# Side-chain replacements in a minibinder against a DUF6894 domain-containing protein

The starting design was a helical minibinder of 92 residues, modelled with its second and third helices lying against a DUF6894 domain-containing protein from Phenylobacterium sp. All structures and changes in binding were computed, not measured.

Target sequence: MSRYYFHVQNGGLLKDEEGTDLEHADAARIEAAKLLGQLVAERPEDIWLGDAFTITVKDDAGLTMFLLDLAVTTSSAAPPCRLTRR

Starting binder sequence: MKELMDRMEEILIEGAKNGMSPFDVQIKLDKAGMRFGMRKTMRKARRAVSRAIDKVMGMKNPSEEDIKKEMKKLGKEMEKAEKEVKAEEAAQ

Computed backbone of the complex, before any changes:
């Protein structure tokens, strides 16, 4: 068991001050992917309206284990995005 | 469940007090669900959670009593969702 910290950035930074006890870094990869998927499903408009969305996972020594980035790109041929925050 | 609900209430009170966006509140709530091992419950109750966020963050100067009222509504949905998750796990 090690403690991992899931920091989320989408414009501003939301630091994880609490952390989550997980067996190893691969468990943290799975949890980060699940967190991203849940947020996308719950708040899809914000994904399109915000800057790049990044989950940065650090261990209890402060070392970065990985980053999980979601990027969106719209073609100049596409209609303008008309989504709004809920 | 009690621990998760208490933490979610704290997050909503903080979010209202500090003018956090609904999205940032959603992130904090989902991380709490992950931390307490209740991701499946949060997912089953996701519409109720999202509705509670939008309602509390949309209020003008909500009191802690206003937020507790919304948490009571959310608590009923969370208990329903937890019961469904436990029934699914018992059937495996």
């Amino acid at each position: 068991m090690s403690r991992y910290y899931f920091h989320v950035q989408n414009g501003g930074l939301l630091k994880d001050e609490e952390g989550t006890d997980l067996e190893h870094a691969d468990a943290a990869r799975i949890e980060a992917a699940k967190l991203l998927g849940q947020l996308v499903a719950e708040r899809p408009e914000d994904i399109w309206l915000g800057d790049a969305f990044t989950i940065t996972v650090k261990d209890d020594a402060g070392l970065t284990m990985f980053l999980l980035d979601l990027a969106v790109t719209t073609s100049s041929a596409a209609p303008p995005c008309r989504l709004t925050r809920r | 469940m009690k621990e998760l609900m208490d933490r979610m209430e704290e997050i909503l009170i903080e979010g209202a007090k500090n003018g956090m966006s609904p999205f940032d509140v959603q992130i904090k709530l989902d991380k709490a669900g992950m931390r307490f091992g209740m991701r499946k419950t949060m997912r089953k109750a996701r519409r109720a959670v999202s509705r509670a966020i939008d309602k509390v963050m949309g209020m003008k100067n909500p009191s802690e009593e206003d937020i507790k009222k919304e948490m009571k509504k959310l608590g009923k949905e969370m208990e329903k969702a937890e019961k469904e998750v436990k029934a699914e796990e018992a059937a495996q």

Along binder helix 2, Phe23, Ile27 and Met34 covered a largely nonpolar patch that included target Phe6, Val8, Leu14, Leu39 and Phe53, while Gln26 hydrogen-bonded to target Glu42 and Arg43. From helix 3, binder Ser50 and Asp54 also engaged Arg43, and from helix 1, binder Arg7 reached target Glu18. Every replacement below was made in the binder, on the best design so far.

## Round 1: p.Arg7Ala

The p.Arg7Ala replacement was predicted to stabilize the complex and was carried forward. Arginine had formed a salt bridge from helix 1 to target Glu18, whereas alanine made no persistent contact. Exposed salt bridges often contribute little, but the contacts do not explain a gain.

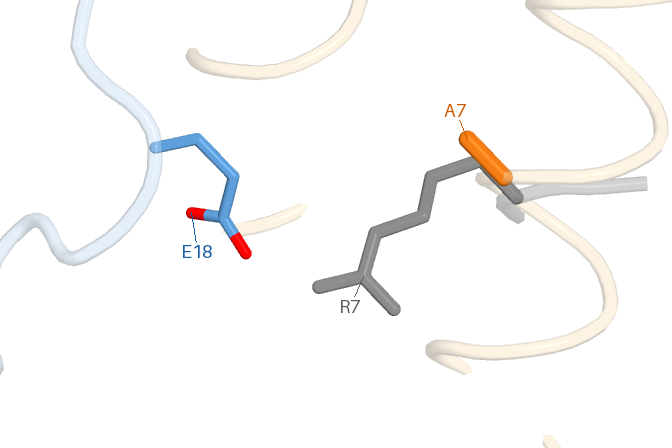
Binder p.Arg7Ala beside target Glu18, with the old side chain gray, the new one orange and target residues blue. Dashes in these pictures mark polar contacts in a single prediction; the discussion ignores those that don't recur across predictions.

## Round 2: p.Phe23Asp/p.Met34Leu/p.Ile53Val

Predicted affinity fell sharply with p.Phe23Asp/p.Met34Leu/p.Ile53Val. Binder Phe23 had nestled among target Asn10, Leu39, Arg43, Asp46 and Phe53; binder Met34 had met target Phe6, Thr20 and Glu31; and binder Ile53 had only grazed Arg43. The variant could not be placed reliably. Putting a carboxylate near target Asp46 and nonpolar groups was a plausible cause, though not an isolated one.

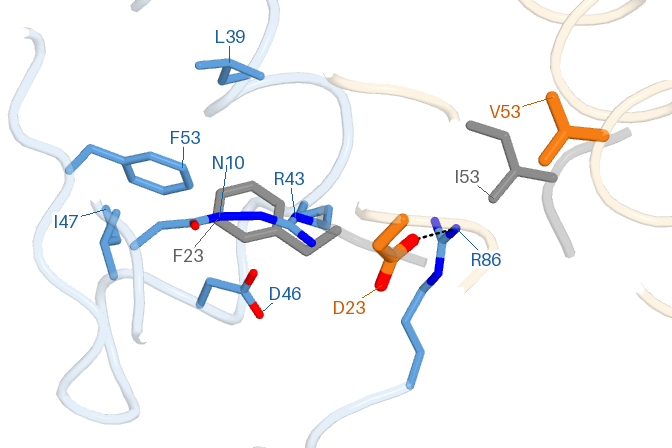
Binder p.Phe23Asp/p.Ile53Val with target residues including Asn10, Arg43, Asp46 and Phe53.

## Round 3: p.Asp24Asn

The p.Asp24Asn replacement left predicted binding about the same and was not kept. Both side chains rested against target Leu14 from helix 2, suggesting that the charge mattered little.

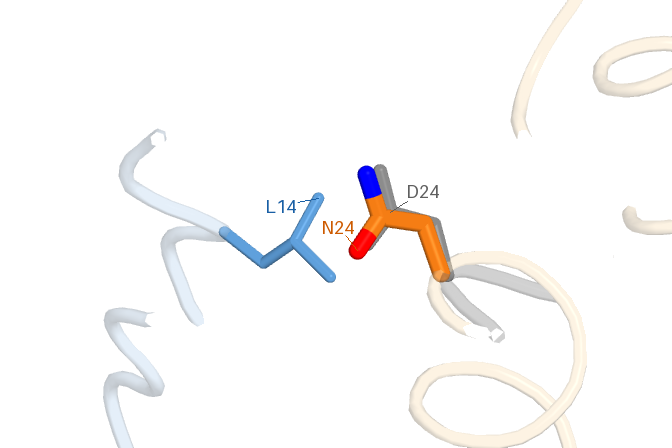
Binder p.Asp24Asn beside target Leu14.

## Round 4: p.Ser50Val

Predicted binding was weaker with p.Ser50Val, so serine stayed. Its hydroxyl on helix 3 had hydrogen-bonded to target Arg43. Valine, whose side chain cannot do so, leaned on target Glu42 instead, apparently an inadequate exchange.

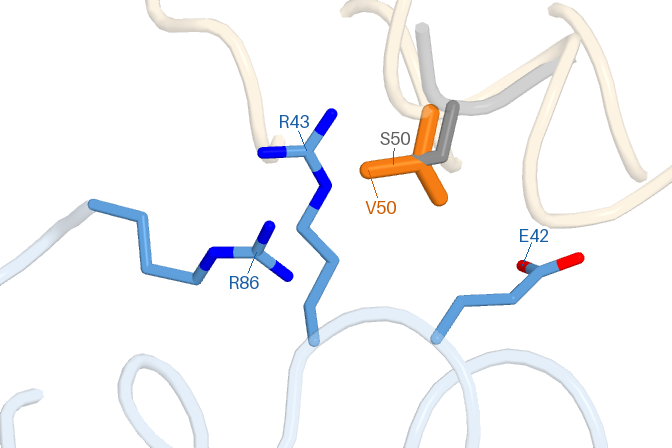
Binder p.Ser50Val with target Glu42, Arg43 and Arg86.

## Round 5: p.Arg35Ala/p.Arg39Met/p.Asp54Leu

The combination p.Arg35Ala/p.Arg39Met/p.Asp54Leu was predicted to be severely damaging. Binder Arg35 had touched target Glu18. Binder Arg39 had formed a salt bridge with target Glu31 and a hydrogen bond to Gln38, and binder Asp54 had paired with target Arg43. No dependable binding mode emerged, possibly because nonpolar side chains could not reproduce these charge pairs.

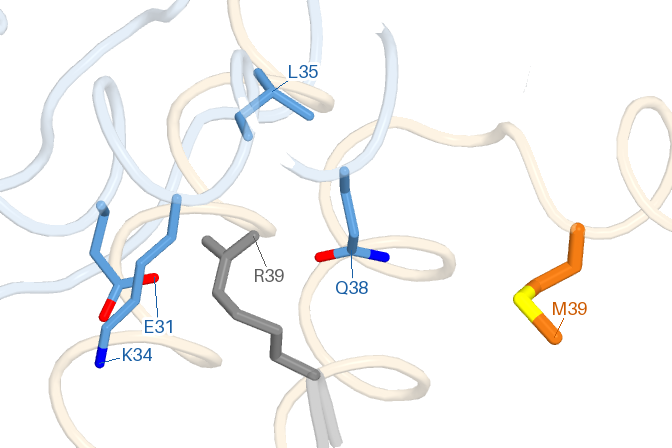
Binder p.Arg39Met, superposed on the earlier design's pose, with target Glu31, Lys34, Leu35 and Gln38.

## Round 6: p.Asp30Gly/p.Met42Lys/p.Asp54Gly

The p.Asp30Gly/p.Met42Lys/p.Asp54Gly variant was far inferior by the score. Binder Asp30 had hydrogen-bonded to target Gln38, which binder Met42 only brushed, and binder Asp54 had bridged to target Arg43. The variant's position on the target was uncertain. The glycines removed polar side chains and may have loosened helices 2 and 3, but the individual effects could not be separated.

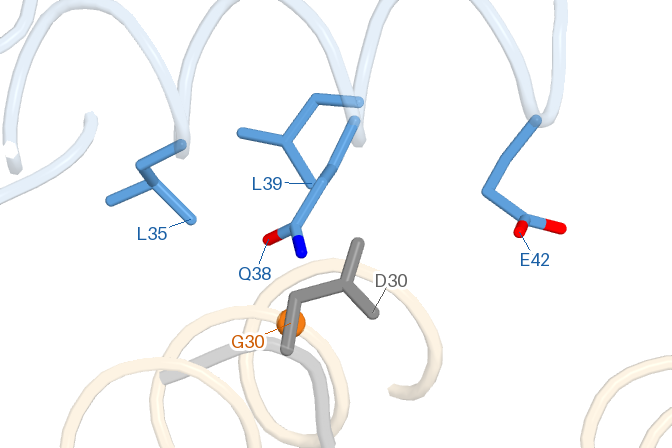
Binder p.Asp30Gly with target Leu35, Gln38, Leu39 and Glu42.

## Round 7: p.Phe23Trp

On its own, p.Phe23Trp was predicted to destabilize the complex greatly. Tryptophan stayed against target Leu39, Arg43 and Phe53 and hydrogen-bonded to Asn10, but touched Glu42 in place of Asp46. Elsewhere, binder Asp30 and Lys31 gained contacts, while binder Ser50 lost its hydrogen bond to Arg43. The larger ring probably fitted only by shifting the interface.

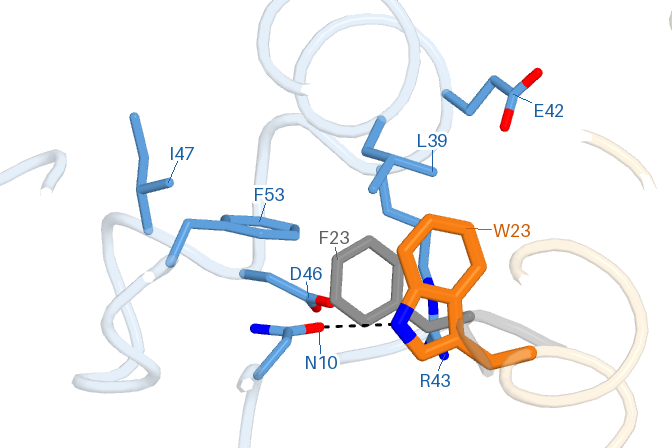
Binder p.Phe23Trp with target residues including Asn10, Leu39, Glu42, Arg43 and Phe53.

## Round 8: p.Lys31Leu

Predicted affinity rose with p.Lys31Leu, which joined the best design so far. Lysine on helix 2 had hydrogen-bonded to the backbone of target Phe6 and touched target Leu35; leucine lay against target Asp16. Avoiding the partial burial of a charge beside nonpolar residues may have outweighed the lost bond.

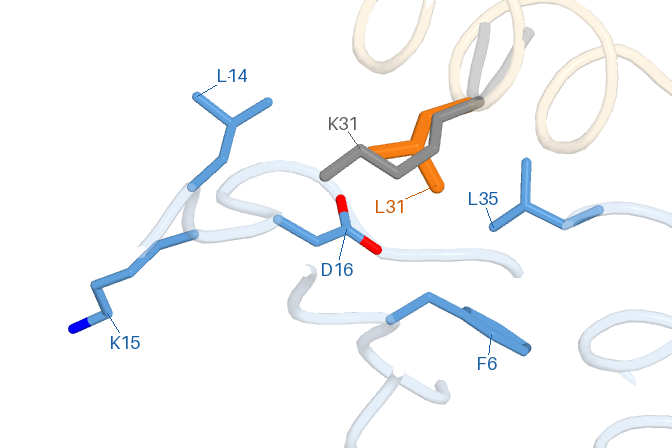
Binder p.Lys31Leu with target Phe6, Leu14, Lys15, Asp16 and Leu35.

## Round 9: p.Ser50Val

Repeated with binder Leu31 present, p.Ser50Val was again inferior by the score and was dropped. Serine had hydrogen-bonded to target Arg43 and Arg86, whereas valine merely abutted target Glu42. The loss of polar contacts was once more the likely cost.

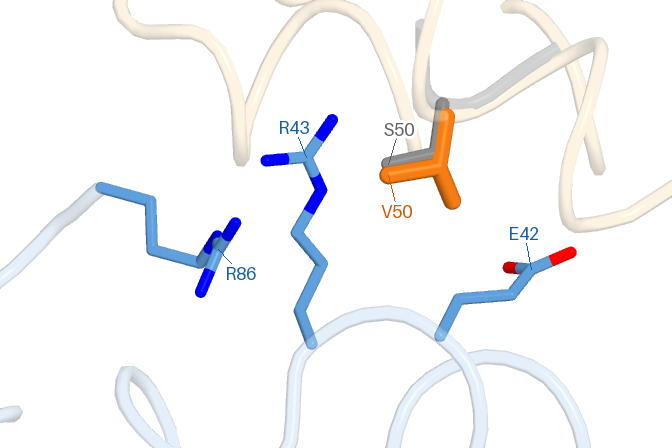
Binder p.Ser50Val near target Glu42, Arg43 and Arg86.

## Round 10: p.Ile27Thr/p.Arg46Ser/p.Ser50Val

Together, p.Ile27Thr/p.Arg46Ser/p.Ser50Val were predicted to be advantageous, and all were carried forward. The smaller Thr27 on binder helix 2 kept isoleucine's contacts with target Val8, Leu14 and Leu39, and neighboring Gln26 gained contact with Leu39. On helix 3, Ser46 scarcely reached target Glu42, as had arginine, and Val50 again traded hydrogen bonds for contact with Glu42. Since valine alone had been unfavorable, the other replacements presumably offset or altered its effect, though the contacts do not show how.

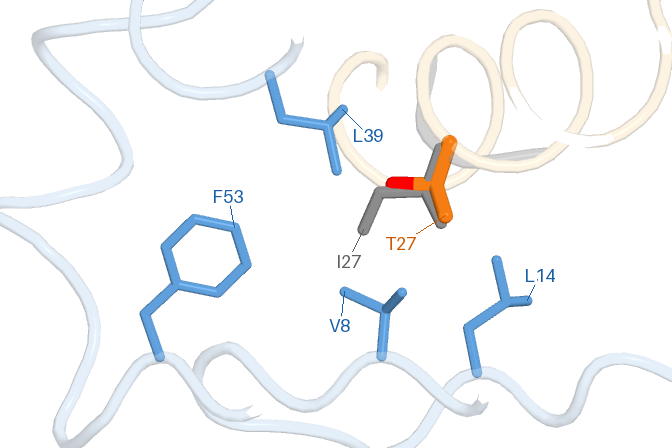
Binder p.Ile27Thr with target Val8, Leu14, Leu39 and Phe53.

## Round 11: p.Met20Arg

Predicted affinity was essentially unchanged by p.Met20Arg, and methionine remained. Either residue at this loop position only skimmed target Leu14, consistent with a peripheral role.

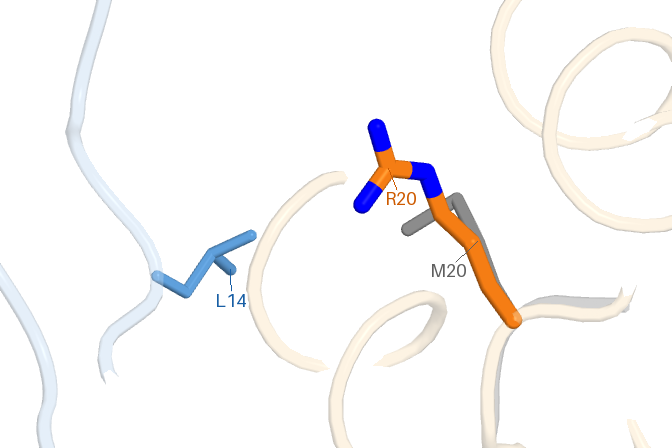
Binder p.Met20Arg beside target Leu14.

## Round 12: p.Thr27Ile/p.Asp30Asn/p.Ser46Arg

With p.Thr27Ile/p.Asp30Asn/p.Ser46Arg, predicted binding was weaker. The restored binder Ile27 and Arg46 touched the same target residues as their predecessors. Binder Asn30 hydrogen-bonded to target Glu42, whereas aspartate had bonded to target Gln38. The result fitted a benefit from Thr27, Ser46 or both, although this round alone could not exclude a cost from Asn30.

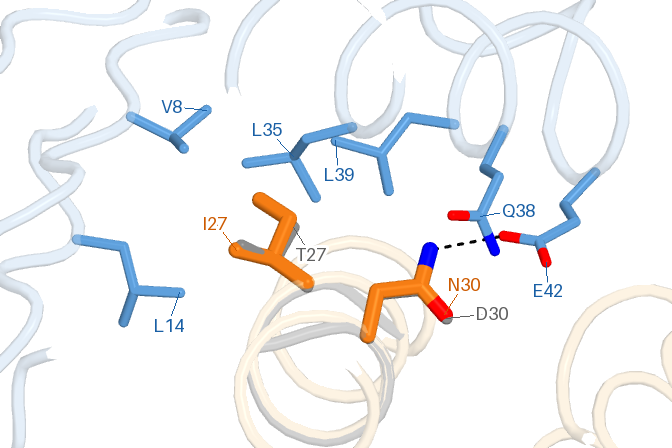
Binder p.Thr27Ile/p.Asp30Asn with target residues including Val8, Leu14, Gln38 and Glu42.

## Round 13: p.Phe23Leu/p.Ser46Asp/p.Asp54Phe

A large fall in predicted affinity followed p.Phe23Leu/p.Ser46Asp/p.Asp54Phe. Of the target residues around binder Phe23, leucine retained only Arg43. Binder Asp46 and Phe54 made no lasting contact, so the salt bridge to Arg43 disappeared. Binder Gln26 also lost its hydrogen bonds, although Thr27 gained one to Arg43. An underfilled pocket and the missing charge pair may both have contributed.

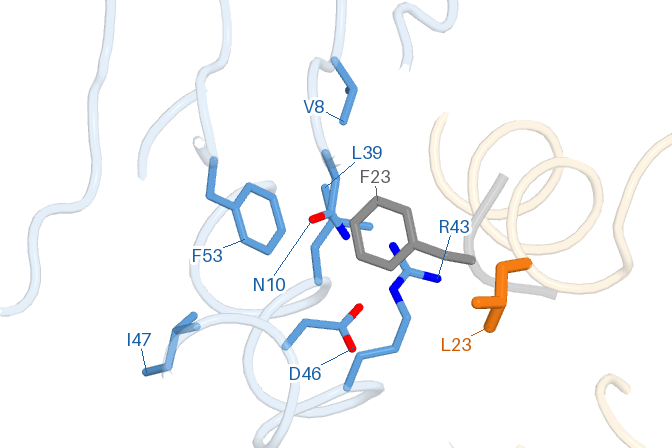
Binder p.Phe23Leu with target residues including Val8, Asn10, Arg43, Asp46 and Phe53.

## Round 14: p.Gln26Asn

The p.Gln26Asn replacement was predicted to be tolerated, without gain, and was not adopted. The shorter amide on helix 2 still touched target Leu39 and hydrogen-bonded to target Glu42 and Arg43, which probably explained the tolerance.

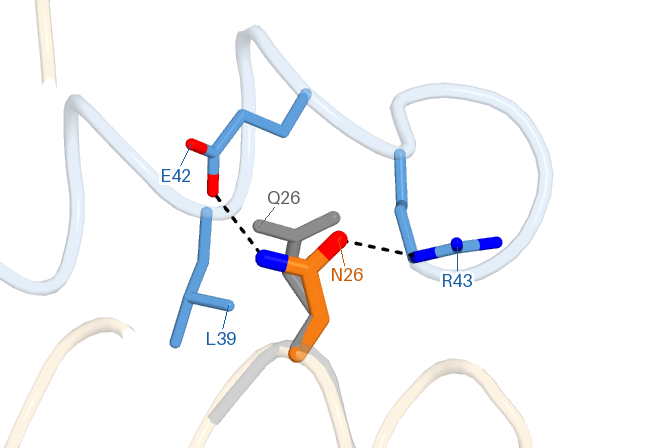
Binder p.Gln26Asn with target Leu39, Glu42 and Arg43.

## Round 15: p.Ala7Arg

The reversion p.Ala7Arg was about equal by the score, so alanine stayed. Arginine restored the salt bridge to target Glu18, and binder Arg35 formed one as well. The advantage of alanine in round 1 thus seemed to depend on context, and in neither round did the bridge bring a predicted benefit.

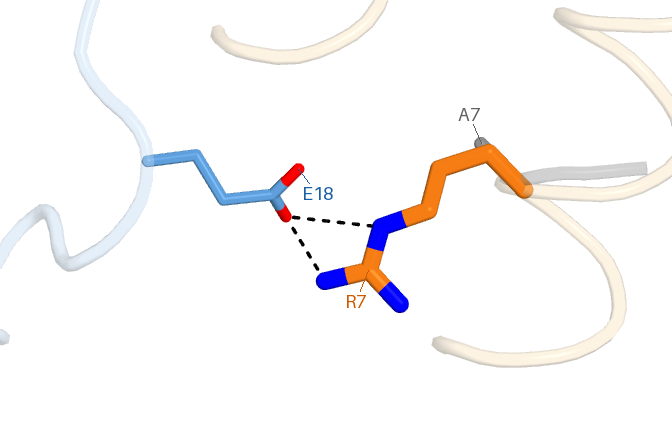
Binder p.Ala7Arg beside target Glu18.

## Round 16: p.Pro22Asn

Predicted binding held steady with p.Pro22Asn, which was not retained. Proline, early in helix 2, had made marginal contact with target Arg43, while asparagine hydrogen-bonded to the backbone of target Arg86. A bond to this possibly mobile chain end may have been worth little.

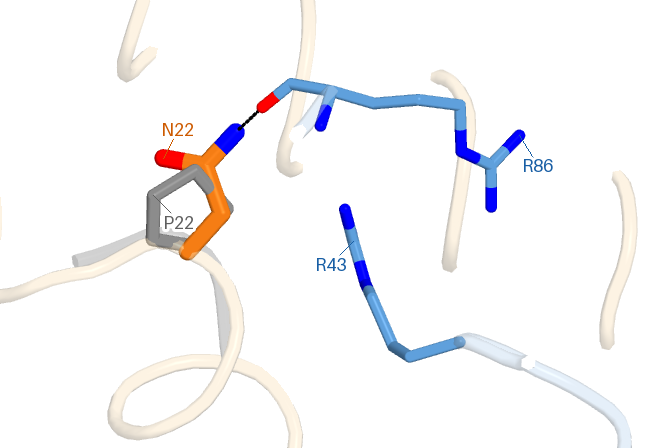
Binder p.Pro22Asn with target Arg43 and Arg86.

## Round 17: p.Asp30Asn

Tested alone, p.Asp30Asn was predicted to be neutral, and aspartate was kept. Asparagine turned a like-charge approach to target Glu42 into a hydrogen bond but gave up the bond to target Gln38, effects that may have cancelled. This pointed to the reversions at binder positions 27 and 46, singly or jointly, as the source of the loss in round 12.

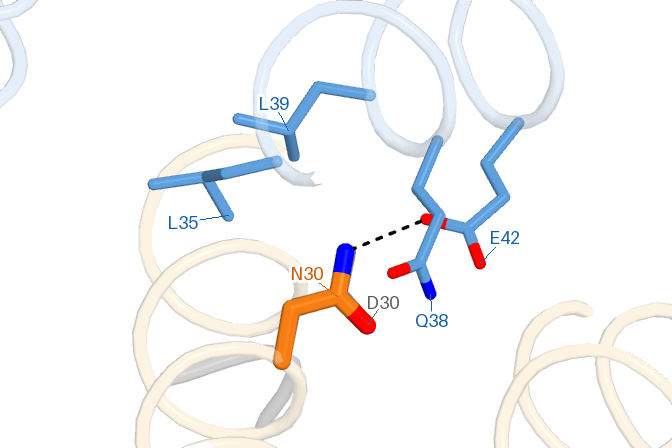
Binder p.Asp30Asn with target Leu35, Gln38, Leu39 and Glu42.

## Round 18: p.Asp54Leu

The single replacement p.Asp54Leu was predicted to destabilize the complex severely. Leucine lost the salt bridge from helix 3 to target Arg43 and found no stable partner. Binder Phe23 also lost contact with target Asn10, Asp46 and Phe53, suggesting that the bridge helped seat the ring. Removal of Asp54 may likewise have contributed in rounds 5, 6 and 13.

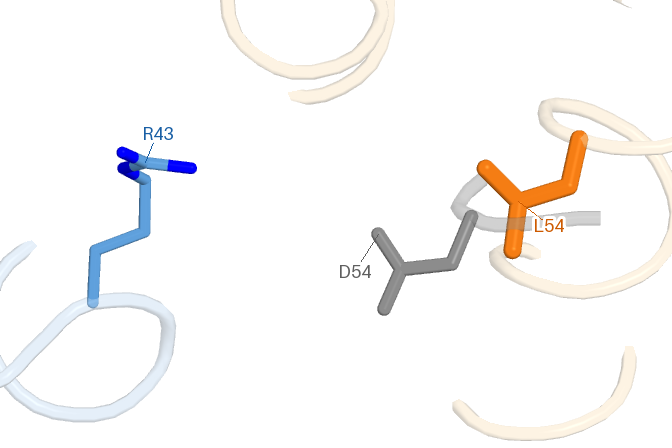
Binder p.Asp54Leu beside target Arg43.

## Final design and target preferences

The best design overall came from round 10. It carried p.Arg7Ala/p.Ile27Thr/p.Lys31Leu/p.Arg46Ser/p.Ser50Val, had a confidently modelled interface and was far superior to the start by the score.

Final binder sequence: MKELMDAMEEILIEGAKNGMSPFDVQTKLDLAGMRFGMRKTMRKASRAVVRAIDKVMGMKNPSEEDIKKEMKKLGKEMEKAEKEVKAEEAAQ

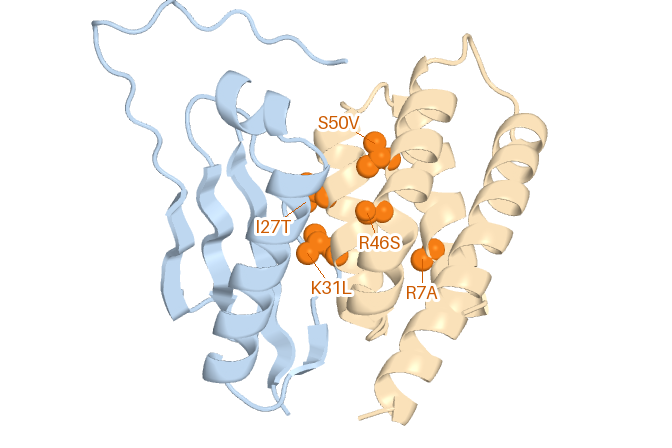
The final complex, with the target pale blue, the binder pale orange and side chains that differ from the start as orange spheres.

The predictions favored a binder organized around target Arg43, with phenylalanine at binder position 23 filling the adjacent pocket, aspartate at 54 pairing with the charge, and an amide of either length at 26 bonding to target Glu42 and Arg43. They also favored leucine over lysine at 31, and Thr27, Ser46 and Val50 as a group. Binder Met34 and Arg39 extended the interface to target Phe6, Glu31 and Gln38, but neither was tested alone.

The single replacements at binder positions 20, 22, 24 and 30 made little predicted difference, and alanine at 7 helped only in the starting context. The predictions argued against introducing Val50 by itself and, most strongly, against enlarging Phe23 to tryptophan or removing the carboxylate of Asp54. Smaller residues at 23, tried only in combinations, also accompanied much weaker predicted binding.